# Redesigning an antibody against a HIRAN domain-containing protein

The target is a bacterial HIRAN domain-containing protein, and the binder is an antibody Fv. All structures and outcomes here come from computation, not experiment.

Target sequence: MTSIAVAGSRFRNREYLEKELEKSKIYYLTREKDNLYDEKAIKIVGETGYVIGYVPRKENYILSNLLDGGKLLYCRVTEYNLYEDCIYANVYLSYKDVIETVENSLKMVLDKSRIKLIN

Starting design: VH: QVQLPESGPRLVKPSETLSLTCSVSGESISKSGVAYTWIRQHPGKGLEWIGNIYFTGIDFYSPSLKTRLTISIDTSKNQFYLRLNSATAADTAVYYCARSPIADNPELVTPDNKPVWGQGTTVTVSS VL: DIVMTQSPLSLPVTPGEPASISCRSSQSLHDGYGKDFLDWYLQKPGQSPQLLIYLASRRYSGVPDRFSGSGSGTYFTLKISRVEAEDVGVYYCMQSFDFPYTFGQGTKVEIK

A model of the two together, with the target as the first chain:
């Protein structure tokens, strides 16, 4: 578990961020390999696929290696103040075998959404 | 293959509600990574974005239409809808529904999420 | 609302000739992470619009390489290196940076 301050949220549509953050506290981490400014960039993505921001550059090294190694990462927003452009979250690791097990039984909300968003 | 036929009345009287349905075939409308969109084109004019809806029910409307406009989604019927209250002659247009990858996340521009537009349906508002 | 202004609005062309269309936005479409949220569409006669270019310069899959997009911030250009008869129609730029999404007025390309 790693705590982060979401970077770049000030470049996103505030009305959209309000609607996403009101609806969900769970967000998924995906690589943005074609990022011109940061080769290790990691997007923070809602279940619709909309980007709320980025993992801060200083936290990218280990997390990008985990994602590139095939691990699934998500975060839980702990608090936010969009007027101050502040969103804080805790990052968690998810295991691939948990996703495969749930796929066979019934739709656990988190697993199905993560598979669709990442792929 | 994904198709998005539009349906609904082609003639609407002034002050009545313009109601359209977009039926999604070839995939589940409960698809993340895409936006379901209404766009219209007035006679001889350009394209106008009306609004988006996502499978979660989150929606966004053009401010010029917002007070009269509802976009809704029914995942059990694999359909999404346009309702435009208090129709006027200015609402006469070809209406398109579309599905496209969410613009903010370009890695969603994949063959599975390719933009798909309906064929368009002409709605005339006339007394 | 972000206003998108296209020029020219009408573009008669001779097949084999290059063509260029510009699009200007009333505010920057740049997200601070190297992306410009500007798309180009073509609406051929009697058809629904089809995506040509996304993120200002990225050619959508299956679009011929004679189409190219460039620009950043508030000024963008679509170029057709050698116009073919099938390229006739109305070209639109659209910004997807902020709601409401908005289109340019359209540029009608036709054979003269």
């Amino acid at each position: 578990m790693t705590s982060i301050a979401v970077a770049g949220s000030r470049f996103r549509n505030r009305e959209y961020l309000e609607k996403e953050l009101e609806k969900s506290k769970i967000y998924y981490l995906t690589r943005e390999k074609d990022n011109l400014y940061d080769e290790k960039a990691i997007k923070i993505v809602g279940e619709t696929g909309y980007v709320i921001g980025y993992v801060p550059r200083k936290e990218n090294y280990i997390l990008s290696n985990l994602l590139d190694g095939g691990k699934l990462l998500y975060c839980r927003v702990t608090e936010y103040n969009l007027y101050e452009d502040c969103i804080y979250a805790n990052v968690y690791l998810s295991y691939k075998d948990v996703i495969e097990t749930v796929e066979n039984s019934l739709k656990m909300v988190l697993d199905k959404s993560r598979i669709k968003l990442i792929n | 293959q994904v198709q998005l036929p539009e349906s609904g009345p082609r003639l609407v009287k002034p002050s009545e509600t313009l109601s359209l349905t977009c039926s999604v075939s070839g995939e589940s409308i409960s698809k993340s990574g895409v936006a379901y969109t209404w766009i219209r084109q007035h006679p001889g004019k350009g394209l106008e974005w009306i609004g988006n809806i996502y499978f979660t029910g989150i929606d966004f409307y053009s401010p010029s239409l917002k007070t009269r406009l509802t976009i809704s989604i029914d995942t059990s019927k694999n359909q999404f809808y346009l309702r435009l209250n208090s129709a006027t002659a200015a609402d006469t247009a070809v209406y398109y529904c579309a599905r496209s990858p969410i613009a903010d996340n370009p890695e969603l521009v994949t063959p599975d999420n390719k933009p798909v537009w309906g064929q368009g349906t002409t709605v005339t508002v006339s007394s | 609302d972000i206003v998108m202004t296209q020029s020219p609005l009408s573009l008669p062309v001779t097949p084999g000739e290059p063509a260029s269309i510009s699009c200007r936005s009333s505010q920057s479409l740049h997200d601070g992470y190297g992306k410009d949220f500007l798309d180009w569409y073509l609406q051929k006669p009697g058809q629904s619009p089809q995506l040509l270019i996304y993120l200002a310069s990225r050619r959508y899959s299956g679009v011929p390489d004679r189409f190219s997009g460039s620009g950043s911030g508030t000024y963008f250009t679509l170029k057709i290196s050698r116009v073919e008869a099938e390229d006739v129609g109305v070209y639109y730029c659209m910004q997807s940076f902020d709601f409401p999404y908005t289109f340019g007025q359209g540029t009608k390309v036709e054979i003269k």

Residues are numbered sequentially along each chain, without an antibody numbering scheme. In the starting model, heavy CDR-H2 lies along a target helix bearing Tyr16, Lys19 and Lys23. CDR-H3 covers the target's Thr48 to Val51 loop and reaches its Lys43, while the light chain meets target residues including Arg12, Asn13, Glu32 and Tyr54. Each variant is compared with the parent sequence, the best design up to that point.

1. Does heavy Ile58Lys/light Phe99Tyr make the antibody a weaker binder? Result: Yes, it is predicted to be much weaker. In the parent, heavy Ile58 rests against target Tyr16, Lys19, Glu20 and Lys23, and light Phe99 against Asn13 and Tyr16. The variant cannot be placed reliably on the target. A positive charge beside two lysines is a plausible cause, though the added hydroxyl could also matter.

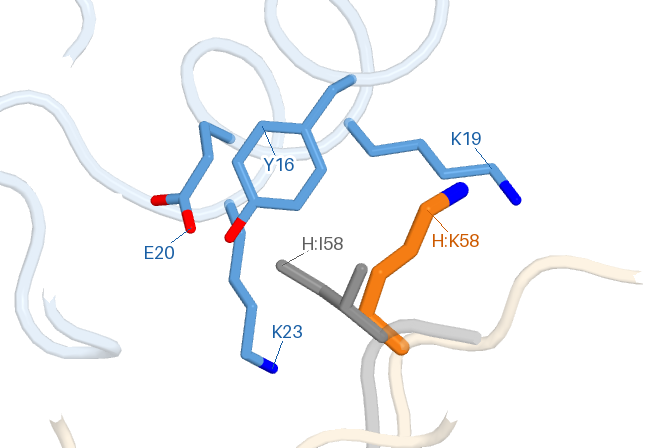
Heavy Ile58Lys laid onto the parent's pose by target Tyr16, Lys19, Glu20 and Lys23, with the old side chain gray, the new one orange and the target blue. Only one of the repeated predictions is pictured each time, with dashes for its possible hydrogen bonds; the description keeps to bonds found in a majority of the models.

2. True or false: would heavy Ser32Arg boost affinity? Result: False; predicted affinity stays about level. This CDR-H1 serine only grazes target Glu47 and Thr48. Arginine lies against both and hydrogen bonds to the backbone of Gly46 and Glu47. However, heavy Asp104 loses its bond to the target's Val51 backbone, which may cancel the gain.

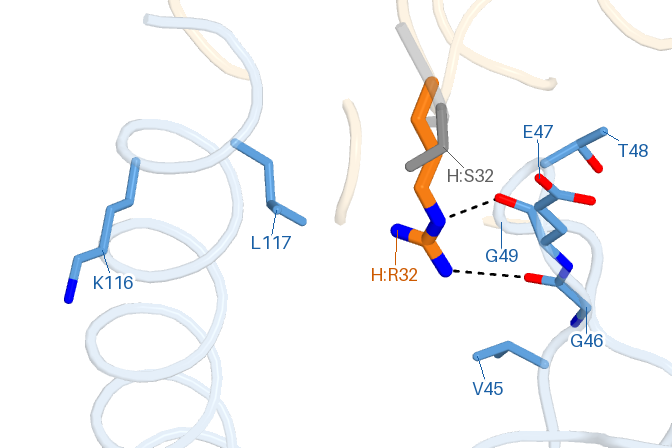
Heavy Ser32Arg near target Gly46, Glu47 and Thr48.

3. What is the expected effect of heavy Ser30Phe on binding? Result: Essentially none is expected. Neither side chain makes lasting contact from this CDR-H1 position, so the ring seems to have nothing to bury itself against. Contacts shift elsewhere without a net benefit.

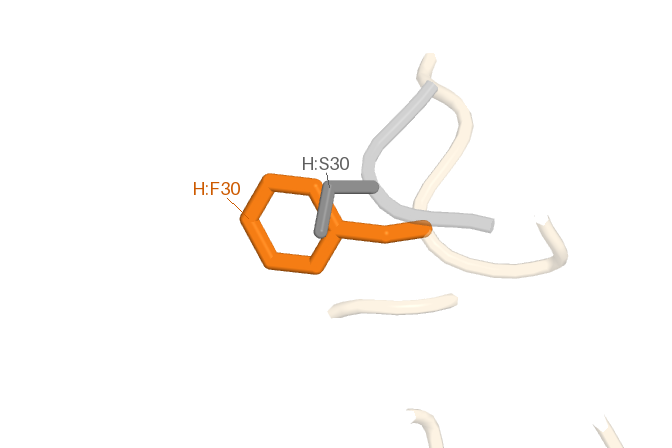
Heavy Ser30Phe, with no target residue close enough to draw.

4. How would heavy Ser32Ile/Glu107Asp change engagement with the target? Result: It strengthens predicted engagement. Isoleucine settles against target Thr48, which serine only brushed. In CDR-H3, the shorter aspartate keeps the salt bridge to target Lys43 and, in this model, avoids the nearby negative charge of Asp34. Either could help, and both join the parent sequence.

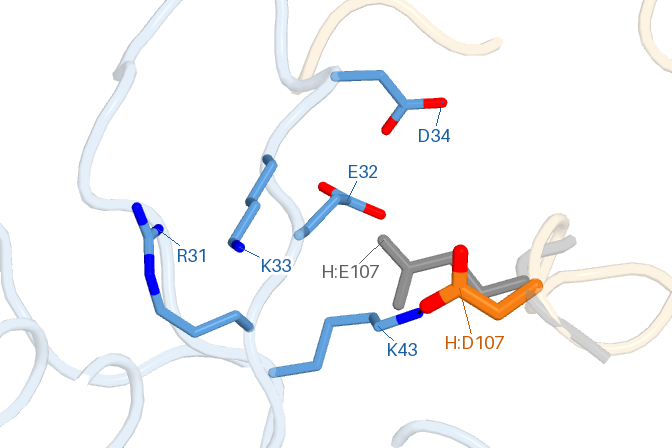
Heavy Glu107Asp among target Glu32, Asp34 and Lys43.

5. What does heavy Phe55Pro/Ile102Leu do to the interaction? Result: It loosens the modelled interaction. Both original residues lean on target Thr48. Proline loses that contact, and leucine keeps only Gly49 and Tyr50. Salt bridges from heavy Lys66 to target Glu15 and heavy Asp104 to target Arg12 also vanish. Reduced coverage of Thr48 may be part of the cost.

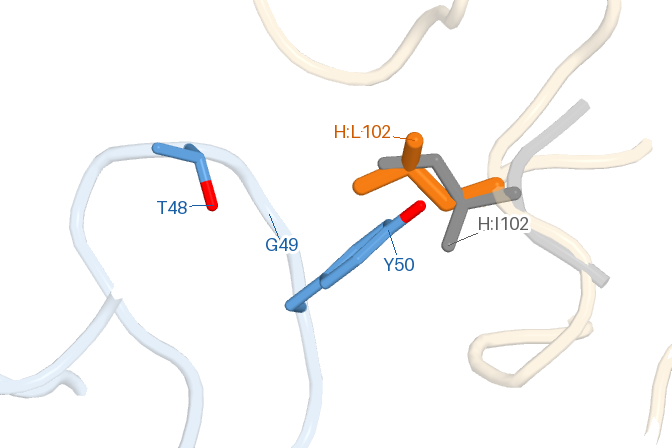
Heavy Ile102Leu beside target Thr48, Gly49 and Tyr50.

6. Does heavy Asp104Asn make a better or a worse binder? Result: A better one, by prediction. Asparagine gives up the salt bridge to target Arg12 but still nestles against Tyr50 and Val51 and bonds to the Val51 backbone. A neutral amide may be easier to bury here than a charge, which must shed tightly held water. The parent sequence takes on Asn104.

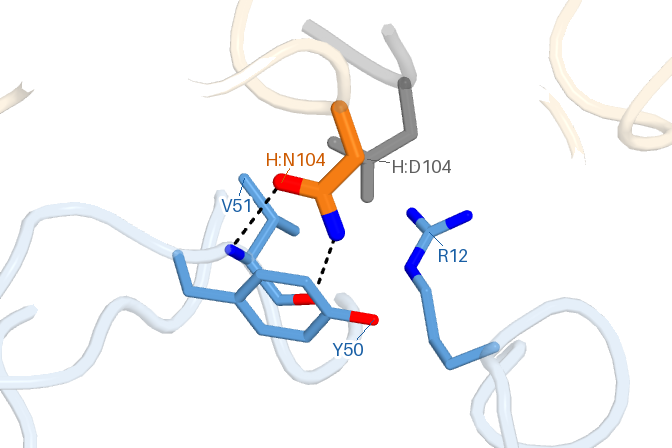
Heavy Asp104Asn with target Arg12, Tyr50 and Val51.

7. Does heavy Asp112Asn/light Asp31Ser weaken binding? Result: Yes, the prediction is weaker. Heavy Asp112 touches the target's Lys112, and light Asp31 forms a salt bridge with target Arg12. Neither replacement holds a contact, and light Lys35 loses its hydrogen bond to target Tyr54. The loss cannot be assigned to one replacement.

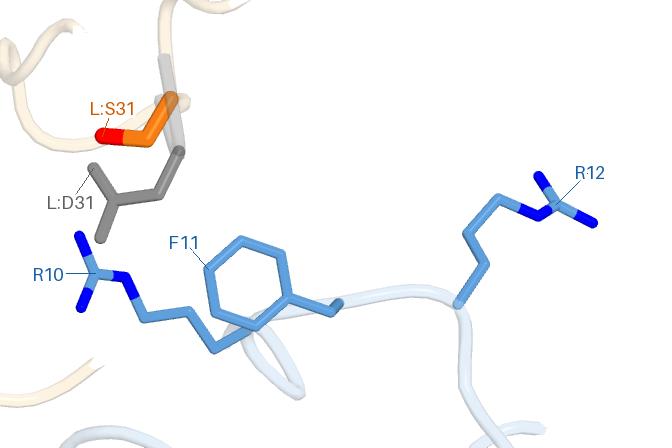
Light Asp31Ser near target Arg10, Phe11 and Arg12.

8. True or false: would light Asp36Asn raise affinity? Result: False; computed affinity hardly moves. This CDR-L1 position stays off the target with either side chain, so its charge appears to matter little. The parent is retained.

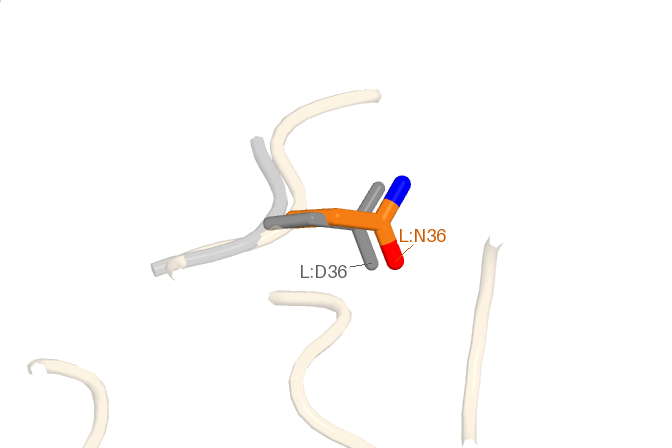
Light Asp36Asn, with no target residue near enough to show.

9. What should we expect from heavy Asp59Leu/light Tyr33Ser? Result: It is expected to diminish binding. Leucine preserves the backbone hydrogen bond from heavy position 59 to target Lys19, but cannot form the salt bridge. Light Tyr33 lies against target Gly8 and Tyr54, whereas serine only skims the surface. Heavy Ile32 and Phe55 also slip off target Thr48. The lost charge and the lost ring may both contribute.

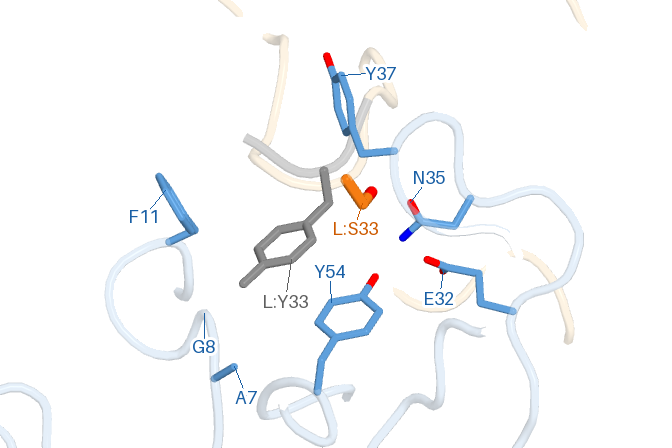
Light Tyr33Ser among target Gly8, Phe11, Tyr37 and Tyr54.

10. How would heavy Asn104Gly alter engagement? Result: It weakens engagement in the model. Without a side chain, the position loses its fit against target Tyr50 and its bond to the Val51 backbone, keeping only a faint touch on Val51. Being neutral is apparently not enough: the site also needs filling.

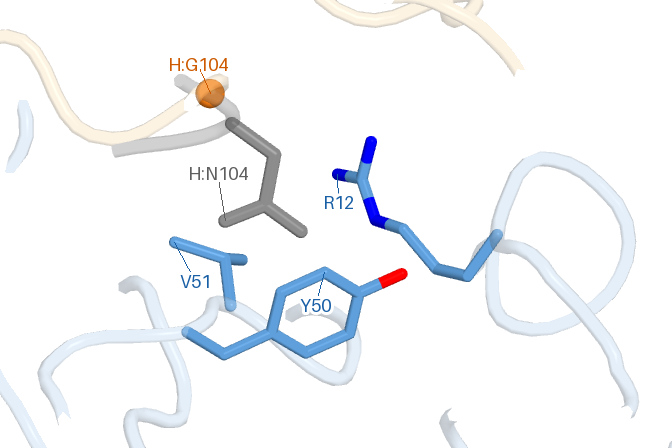
Heavy Asn104Gly with target Arg12, Tyr50 and Val51.

11. What does heavy Asn104Asp/light Arg58Lys do to the interaction? Result: It is predicted to loosen it greatly. The restored aspartate hydrogen bonds to target Tyr50 but lets go of Val51. In CDR-L2, lysine forms a salt bridge with target Asp34, which arginine only grazed in the parent. Undoing variant 6 probably hurts, although the lysine may share responsibility despite its new contact.

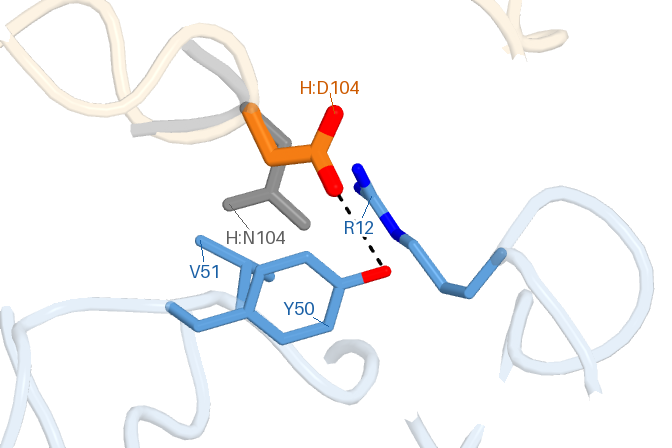
Heavy Asn104Asp with target Arg12, Tyr50 and Val51.

12. Is the binder better or worse with heavy Phe55Met/Asn113Ser? Result: Far worse, as modelled. Flexible methionine does not reproduce the ring's contact with target Thr48, and heavy Ile58 comes away from target Tyr16. Heavy position 113 is off the target before and after. A disturbed CDR-H2 is a possible explanation, but an indirect effect through CDR-H3 cannot be excluded.

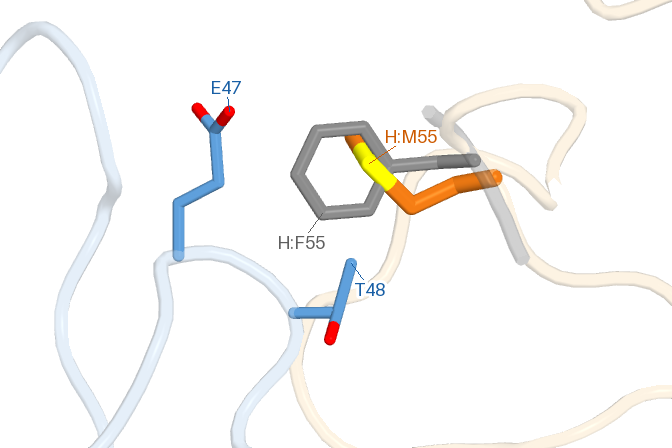
Heavy Phe55Met near target Glu47 and Thr48.

13. Does light Asp31Gln/Tyr33Trp make a weaker binder? Result: No, predicted binding is about unchanged. Glutamine replaces the salt bridge to target Arg12 with slight contact at Phe11 and Arg12. Tryptophan stays against target Tyr54 and trades Gly8 for Tyr37. Either the bridge is dispensable or the larger ring compensates for it.

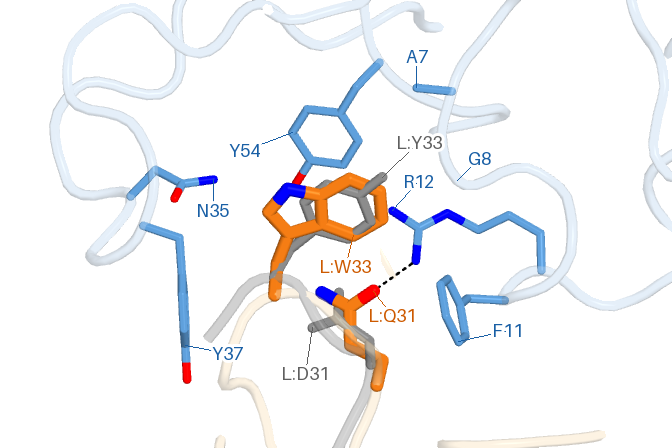
Light Asp31Gln/Tyr33Trp among target Phe11, Arg12, Tyr37 and Tyr54.

14. True or false: would heavy Phe55Leu/Thr110Val boost affinity? Result: False; predicted affinity goes down. Valine in CDR-H3 reaches target Ser113, where threonine had no lasting contact. Leucine, though, loses target Thr48, while heavy Thr56 loses its packing against target Lys23 and Glu47, and heavy Ile58 leaves target Tyr16. This suggests that the Phe55 ring helps seat CDR-H2.

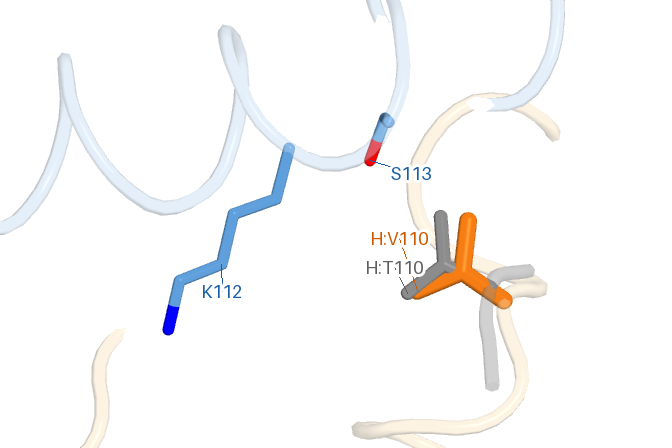
Heavy Thr110Val beside target Lys112 and Ser113.

15. What effect is expected from heavy Asp59Tyr/Asn105His? Result: Binding is expected to fall sharply. In the parent, heavy Asp59 pairs with target Lys19, and heavy Asn105 hydrogen bonds to target Lys43 and the Gly49 backbone while touching Val51. The variant has no dependable bound structure, so its contacts are unknown. Bulkier rings could disrupt either polar site.

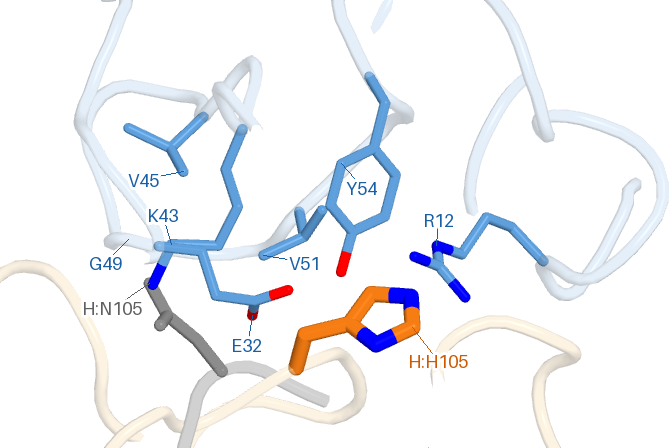
Heavy Asn105His laid onto the parent's pose near target Lys43, Gly49 and Val51.

16. How would heavy Pro115Ala/light Asp36Asn change engagement? Result: It strengthens predicted engagement. Neither position holds a target contact before or after, so contacts do not explain the gain. Light Asp36Asn alone made no difference in variant 8, which points to the alanine, alone or in combination, perhaps by relaxing CDR-H3. Both replacements are kept.

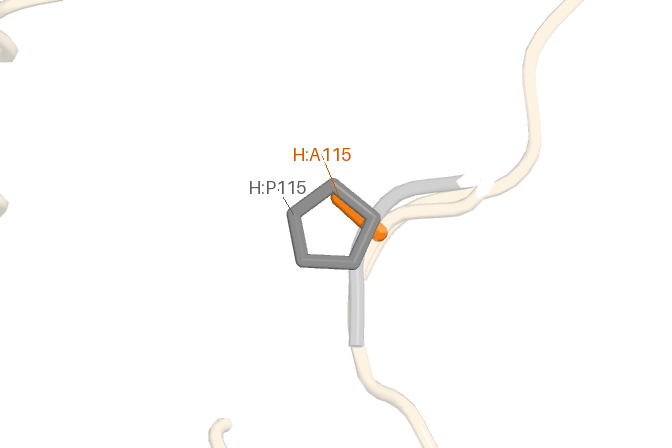
Heavy Pro115Ala with the old binder laid onto the new pose and no target residue close enough to draw.

The best design overall is variant 16, carrying heavy Ser32Ile/Asp104Asn/Glu107Asp/Pro115Ala and light Asp36Asn. It is predicted to bind far better than the starting design, with a confidently modelled interface.

Final design: VH: QVQLPESGPRLVKPSETLSLTCSVSGESISKIGVAYTWIRQHPGKGLEWIGNIYFTGIDFYSPSLKTRLTISIDTSKNQFYLRLNSATAADTAVYYCARSPIANNPDLVTPDNKAVWGQGTTVTVSS VL: DIVMTQSPLSLPVTPGEPASISCRSSQSLHDGYGKNFLDWYLQKPGQSPQLLIYLASRRYSGVPDRFSGSGSGTYFTLKISRVEAEDVGVYYCMQSFDFPYTFGQGTKVEIK

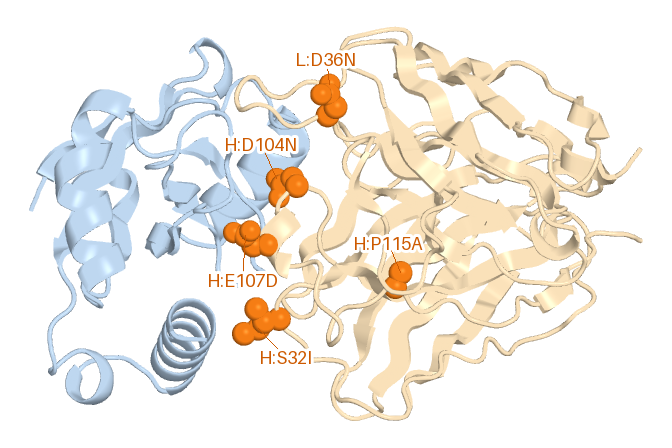
The final complex, with the target pale blue, the binder pale orange and side chains that differ from the start as orange spheres.

So what does this target want? The predictions favor close, uncharged coverage of its Thr48 to Val51 loop, supplied by heavy Ile32, Phe55, Ile102 and Asn104. The clearest case is heavy position 104, where an amide beats both aspartate and glycine. Along the target's helix, they favor keeping hydrophobic heavy Ile58 and Phe60, with acidic heavy Asp59 facing Lys19. Target Lys43 is served by the amide of heavy Asn105 and the acid of heavy Asp107, although the latter sits near target Asp34 again in the final model. An aromatic ring at light position 33 appears to suit target Tyr54.

The predictions discourage replacing heavy Phe55, putting lysine at heavy position 58, adding rings at heavy positions 59 and 105, or shrinking light Tyr33. Those warnings all come from paired replacements, so individual blame is uncertain. Salt bridges alone are a poor guide here: the final model has none to target Arg12.